Scientist: This site on D-dopachrome decarboxylase from Dermanyssoidea mixes greasy side chains with charged groups and exposed backbone, spread over loops and helices. A partner has to cover the nonpolar parts while replacing the hydrogen bonds that the polar parts make with water. Our candidate is a 65-residue minibinder.

The target sequence is: MPLCVLRTNLRHSAFGEDFHRLFSKCVADALNKPHEKVTVVLENEANMSRGGSKESTVWLTIESVGVFSAEKNKQISQTLRAHLRNLILVPENRVVITLRDLPKDELV

The starting binder is: STKQEDEALDALHEGVNALRSAAVNLEESPDGKTKLGQEIVAELKAGMDLGHEIFEKLDKIVNRD

The predicted pose of the binder on its target:
């Protein structure tokens, strides 16, 4: 079950009407997980910075069981970045992605 | 940032959102399978790429700390 939190200082206008549907599908495809198992929280208009700058920034965290490893994460991250580029306007060098492997017994 | 700058950034986001919506809807339709439909989708995506380039400059003006 992928659990996604997208944190950003972007305003509501940055997100199209279909954002949740399209992003959930992109995550499901990137992780090879069922779309119906993807949970997404969008935390926009956050008070955040990166490198001391308040320019537009995204911090995406994904937790999932059995999909993340040092070997796989680079390709997963590249796929997620390509999807984000198609879904929102944000400078590509201001996207931070954290991927956390969950032990199966911690997803209850 | 000024009200006009905020409105410009919002309008850019909404414009790119509209191009994406058009591309997605066409891709998901039967017409998206035709040669003409595929050409239109490509042009919509090129417009989105231009939007990204403009955004990188505008975001600095509006949101510079």
């Amino acid at each position: 079950m992928p659990l996604c939190v997208l944190r950003t200082n972007l305003r509501h206008s940055a997100f199209g009407e279909d954002f949740h549907r399209l992003f959930s599908k992109c995550v499901a495809d990137a992780l090879n997980k069922p779309h119906e198992k993807v949970t997404v929280v969008l935390e926009n208009e956050a008070n955040m910075s990166r490198g001391g700058s308040k320019e537009s920034t995204v911090w995406l965290t994904i937790e999932s069981v059995g999909v993340f490893s040092a070997e796989k994460n680079k390709q997963i991250s590249q796929t997620l970045r390509a999807h984000l580029r198609n879904l929102i306007l944000v400078p590509e060098n201001r996207v931070v992605i954290t991927l956390r492997d969950l032990p199966k017994d911690e997803l209850v | 940032s000024t009200k006009q700058e905020d409105e410009a950034l919002d309008a850019l986001h909404e414009g790119v959102n509209a191009l994406r919506s058009a591309a997605v809807n066409l891709e998901e339709s039967p017409d998206g399978k035709t040669k003409l439909g595929q050409e239109i989708v490509a042009e919509l995506k090129a417009g989105m790429d231009l939007g990204h380039e403009i955004f990188e400059k505008l975001d600095k003006i509006v949101n510079r700390d």

How do they meet?

Colleague: The structures and outcomes here all come from a model, so they are plausible but unmeasured. The binder's first helix runs past target Arg11, Ser13 and Leu22. Its second reaches target Arg85 and Ser56, and both touch target Leu89. Each trial makes swaps in the running best, initially this starting design.

Scientist: What does D10Y/N17H/K60R do?

Colleague: It is predicted to destabilize the complex. Binder Asp10 normally pairs with target Arg11 and hydrogen-bonds to target Ser13, whose backbone also bonds to binder Asn17. Binder Lys60 only grazes target Glu55. The bulkier rings may disrupt those polar links, but the variant cannot be placed reliably.

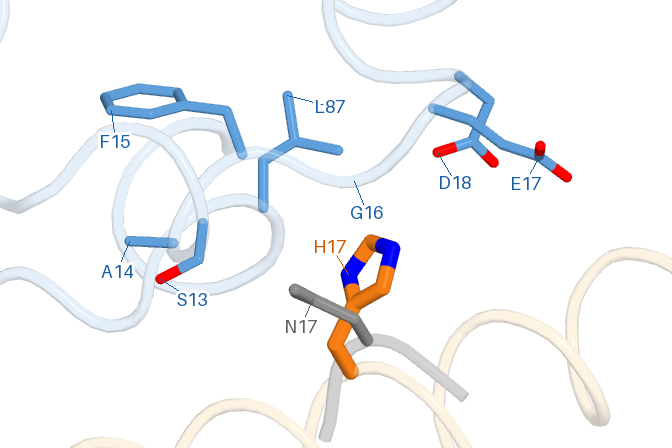
N17H is shown with the old side chain gray, the new one orange and target residues, including Ser13 and Gly16, blue. Only one of the repeated predictions is pictured each time, with dashes for its possible hydrogen bonds; a bond that most other predictions lack is treated as absent in the text.

Scientist: And E28N, further along the first helix?

Colleague: Predicted binding is essentially unchanged, and the swap is not kept. Binder Glu28 has a salt bridge to target Arg21, while neutral asparagine finds no lasting partner. That bridge seems to contribute little.

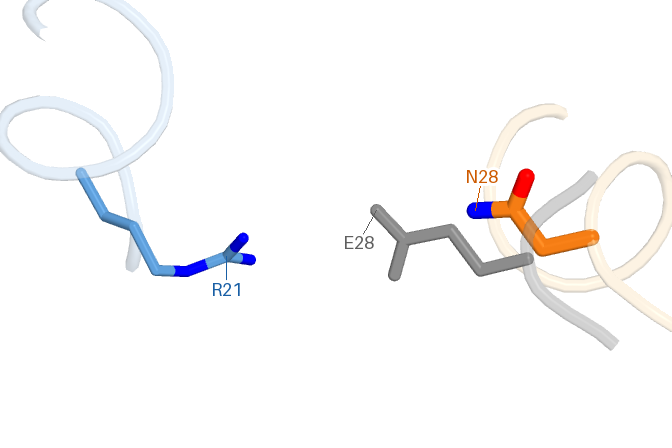
E28N is shown beside target Arg21.

Scientist: How about H13V/F55M/K60H?

Colleague: The calculation disfavors it. Binder His13 rests against target Ser13, Ala14 and Leu89, and binder Phe55 against target Leu89, Val90 and Pro91. Removing both rings may leave that surface poorly covered, though the new arrangement is too uncertain to tell, and binder Lys60 changes too.

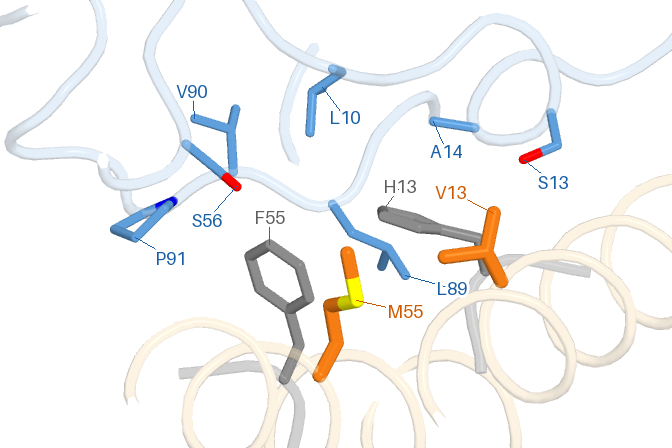
H13V/F55M is shown with target Ser13, Ala14, Leu89 and Pro91.

Scientist: What happens with R20L/F55V/K60R?

Colleague: Predicted binding is weaker. Binder Arg20 hydrogen-bonds to the backbone of target Asn86 and Leu87, which a leucine side chain cannot do, and valine offers less surface than binder Phe55. Either could matter, but no dependable structure emerges to show the new contacts.

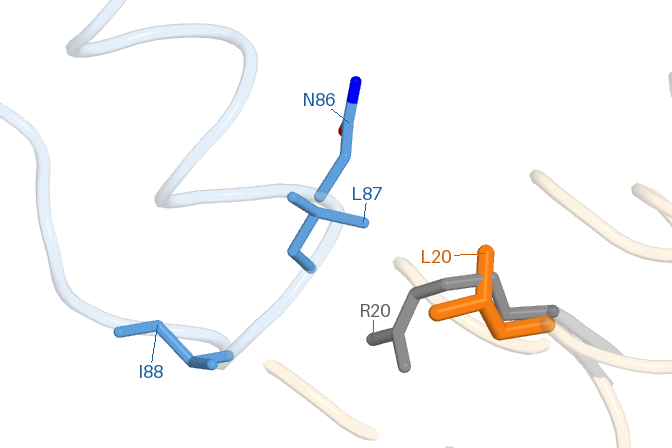
R20L is shown near target Asn86, Leu87 and Ile88.

Scientist: What about E14A?

Colleague: The calculation is indifferent, so the starting design stays. Binder Glu14 leans on target Ser13, which alanine hardly reaches, while binder Asp6 gains a salt bridge to target Arg11. The long acidic side chain appears dispensable.

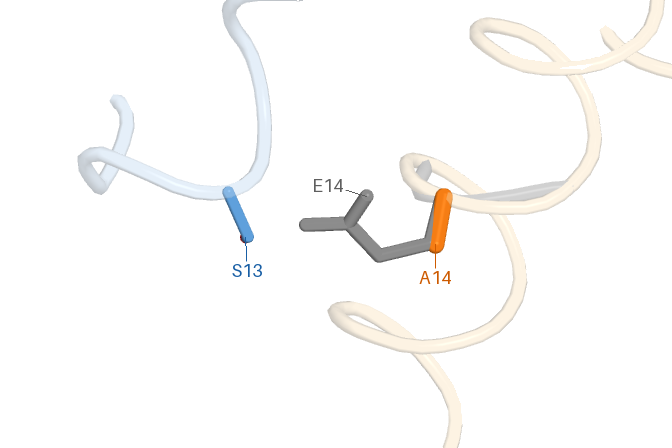
E14A is shown next to target Ser13.

Scientist: And L9F/V24N?

Colleague: Predicted stability is about level, and neither swap is kept. Binder Leu9 has no regular partner, and phenylalanine merely brushes target Arg11. Asparagine gives up binder Val24's contact with target Leu22. Elsewhere, binder Asp6 gains a bridge to target Arg11 as binder Glu28 loses its own, so gains and losses may cancel.

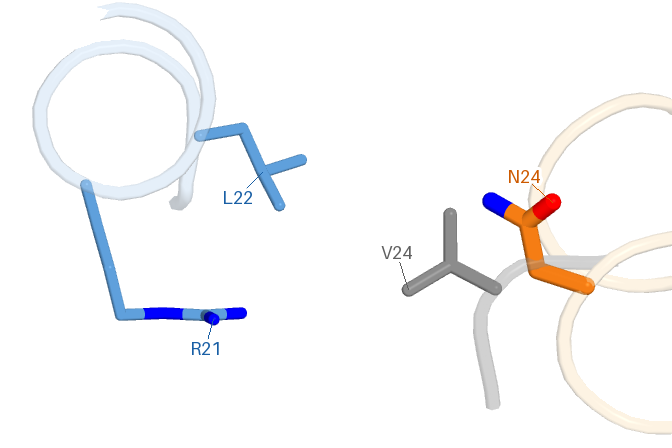
V24N is shown with target Arg21 and Leu22.

Scientist: What comes of V24I/F55H/E56I?

Colleague: It is predicted to boost binding and becomes the running best. Binder Ile24 maintains the contact with target Leu22. Binder His55 lets go of target Val90 and Pro91, but stays against target Leu89 and hydrogen-bonds to its backbone, which a phenyl ring cannot. Binder Ile56 skims target Pro91, where glutamate had no partner, and binder Lys60 now pairs with target Glu55. The added polar links may help, though no single swap can take the credit.

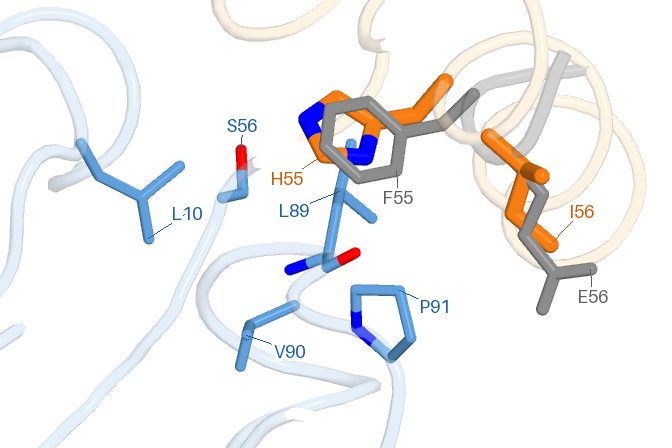
F55H/E56I is shown with target Leu89, Val90 and Pro91.

Scientist: From there, what does D6E/D59K do?

Colleague: It is predicted to destabilize the complex severely. Binder Asp6 lies against target Arg11, while binder Asp59 hydrogen-bonds to both the side chain and backbone of target Ser56. Lysine might seem to suit nearby target Glu55, but it cannot accept hydrogen bonds as aspartate does. That is a possible cause, although the variant has no trustworthy placement.

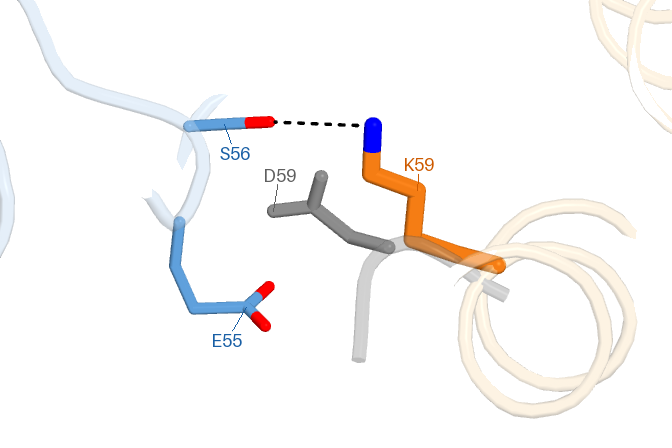
D59K is shown beside target Glu55 and Ser56.

Scientist: How does H55F/N63Q fare?

Colleague: It is disfavored by the calculation. The restored binder Phe55 touches target Leu10, Ser56 and Leu89, but forfeits histidine's hydrogen bond. Binder residue 63 shifts from target Lys54 to Glu55. Binder His13 and His52 gain bonds to the target backbone, apparently without compensating. This fits a preference for a polar ring at binder position 55, though the second swap clouds the comparison.

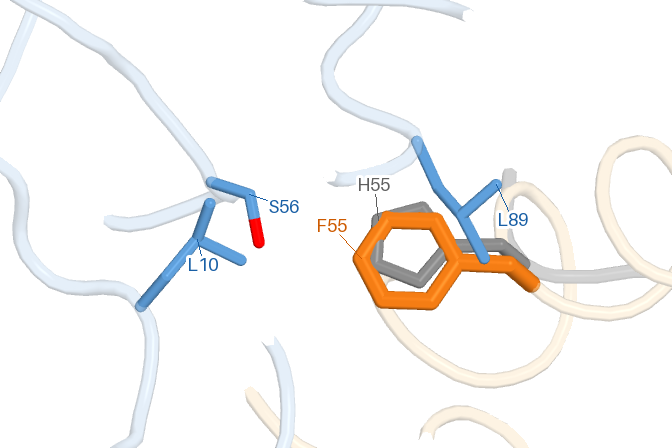
H55F is shown with target Leu10, Ser56 and Leu89.

Scientist: What about V16F?

Colleague: Predicted binding is stronger, and the swap joins the running best. Binder Val16 reaches only target Leu89, whereas phenylalanine spreads across target Asn86, Leu87, Ile88 and Leu89. Binder Met48 also settles against target Asn86. As the only swap, it earns the credit, probably because the broad nonpolar ring covers surface that valine leaves open.

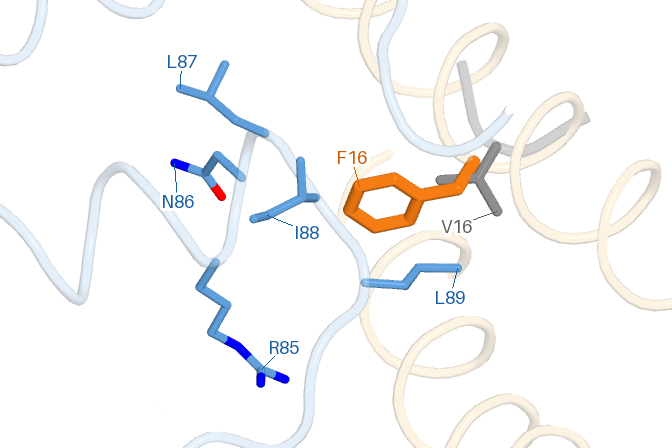
V16F is shown alongside target Arg85 through Leu89.

Scientist: And F16H/N17F?

Colleague: That pair is predicted to diminish binding. Binder His16 bonds to the backbone of target Asn86, but its packing shrinks to target Ile88 and Leu89. Binder Phe17 lies over target Ala14, Phe15 and Gly16, without asparagine's bond to the target Ser13 backbone. Binder Ile24 and Met48 lose their contacts too. Putting a polar group at 16 and a greasy one at 17 may reverse what these neighbors need.

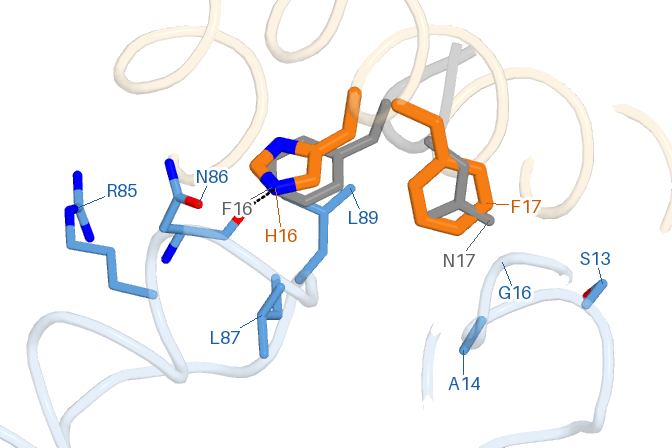
F16H/N17F is shown with target Ser13, Gly16, Asn86 and Leu89.

Scientist: What is the result of F16H/H52N/K60R?

Colleague: Predicted binding is far weaker. The swaps alter binder Phe16's broad contact, binder Lys60's bridge to target Glu55, and binder His52, which bonds to the target Arg85 backbone and touches target Leu89. Thinner packing around that leucine is a reasonable guess, but the model settles on no clear arrangement.

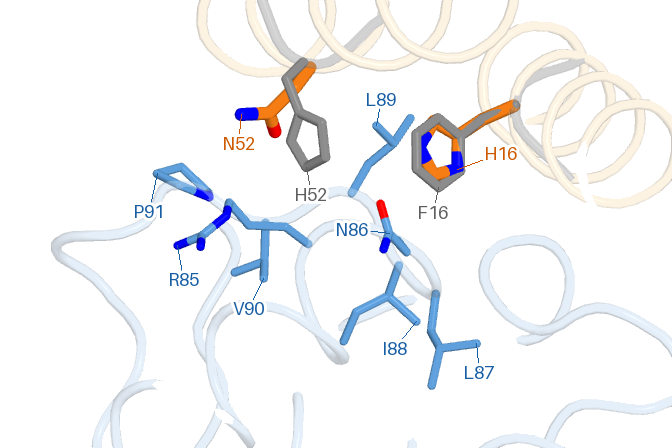
F16H/H52N is shown with target Arg85 through Pro91.

Scientist: How about H13V/R20K/D59L?

Colleague: The calculation strongly disfavors it. Binder Val13 retains only target Ala14 among histidine's partners. Binder Lys20 still bonds to the target backbone, but at Phe15 and Leu87 instead of Asn86 and Leu87. Binder Leu59 touches target Pro91 and abandons the bonds to target Ser56, while binder Asp10 loses its hold on target Ser13. Lost hydrogen bonds on both helices probably outweigh the contacts gained, including binder Glu28's renewed bridge.

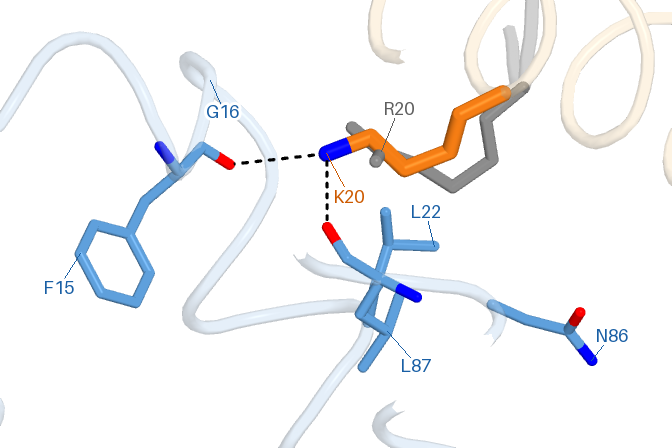
R20K is shown with target Phe15, Asn86 and Leu87.

Scientist: What does L9A/G37A do?

Colleague: It is predicted to stabilize the complex, and both swaps enter the running best. Unlike leucine, binder Ala9 nestles against target Arg11. Binder His13 now packs there too, while binder Asp6 loses its packing contact, and binder His55 gains a hydrogen bond to target Ser56. The smaller side chain may make room for the arginine. Binder position 37 has no lasting target contact either way, but alanine generally steadies a helix better than glycine, so either swap could contribute.

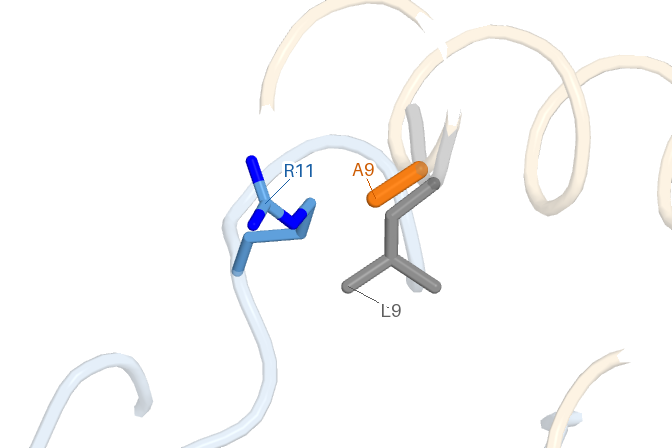
L9A is shown beside target Arg11.

Scientist: And N17S?

Colleague: It is predicted to diminish binding sharply. Binder Asn17 bonds to the backbone of target Ser13 and sits against target Gly16. Serine loses the bond and scarcely meets the glycine, and binder Arg20 also loses its bond to the target Asn86 backbone. Serine is polar but probably too short, suggesting that this position depends on precise reach.

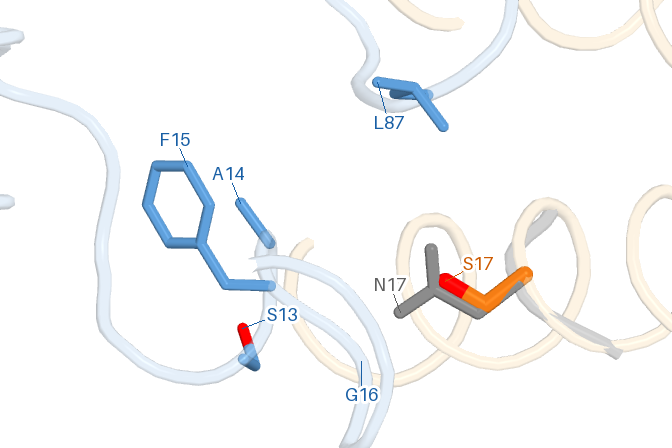
N17S is shown with target Ser13 through Gly16, and Leu87.

Scientist: What happens with L12Y/N17S?

Colleague: Predicted binding is much weaker. Binder Leu12 ordinarily touches target Leu89, but this variant's placement is too doubtful to say what tyrosine does. Since N17S causes a large predicted loss alone, we learn little about binder position 12.

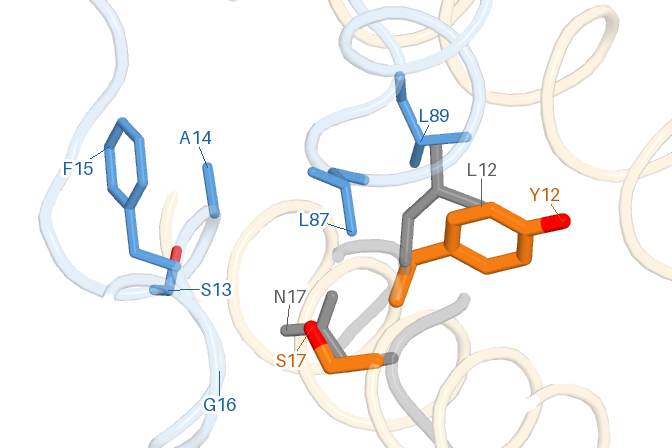
L12Y/N17S is shown with target Ser13, Gly16 and Leu89.

Scientist: And H13R/N17Q/D59E?

Colleague: It is predicted to destabilize the complex greatly. Binder Arg13 brings positive charge close to target Arg11 and, of histidine's packing, keeps only target Ala14. Binder Asp6 and Ala9 both lose contact with that target arginine. Binder Gln17 bonds to the backbone of target Ala14 and Leu87 instead of Ser13, whereas binder Glu59 preserves aspartate's contacts. Repulsion and a misplaced amide are thus the likelier causes, though neither is isolated.

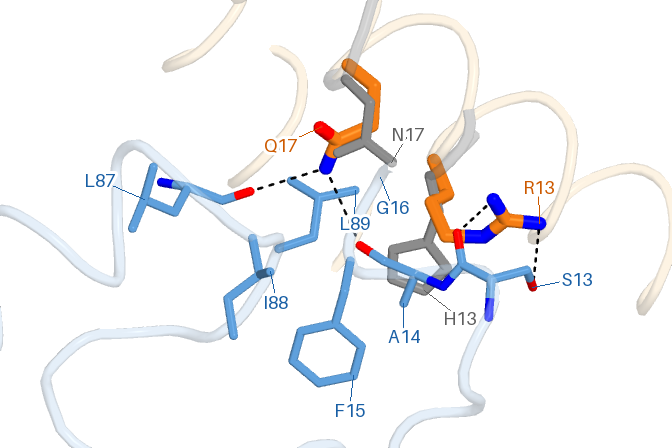
H13R/N17Q is shown with target Ser13, Ala14, Phe15 and Leu87.

Scientist: Which design comes out best overall?

Colleague: The one carrying L9A/V16F/V24I/G37A/F55H/E56I. The calculation strongly favors it over the start and is confident of its interface.

Its sequence is: STKQEDEAADALHEGFNALRSAAINLEESPDGKTKLAQEIVAELKAGMDLGHEIHIKLDKIVNRD

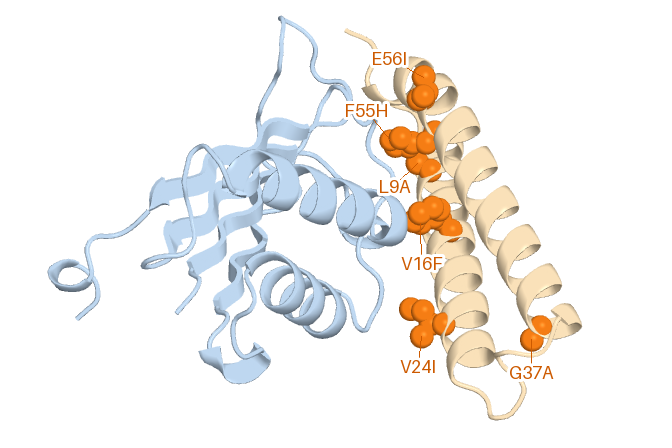
The whole final complex is shown with the target pale blue, the binder pale orange and side chains that differ from the start as orange spheres.

Scientist: So what does this target want from a binder?

Colleague: The predictions favor close packing around target Leu89, supplied by binder Leu12, His13, Phe16, His52 and His55. The clearest gain is a large nonpolar ring at binder position 16. Around that core they favor well-placed hydrogen bonds, often to the target's backbone. Binder Asn17 reaching target Ser13 has the most direct support. Combined swaps also suggest keeping binder Arg20 for target Asn86 and Leu87, a polar ring at binder position 55, and an acid at binder position 59 for target Ser56. Near target Arg11, the favored binder offers acidic Asp6 and Asp10 with a small Ala9.

The predictions argue against shortening binder Asn17 and, less directly, against enlarging it, trimming the rings around target Leu89, removing the acid at binder position 59 or placing positive charge beside target Arg11. Binder positions 14 and 28 appear more forgiving.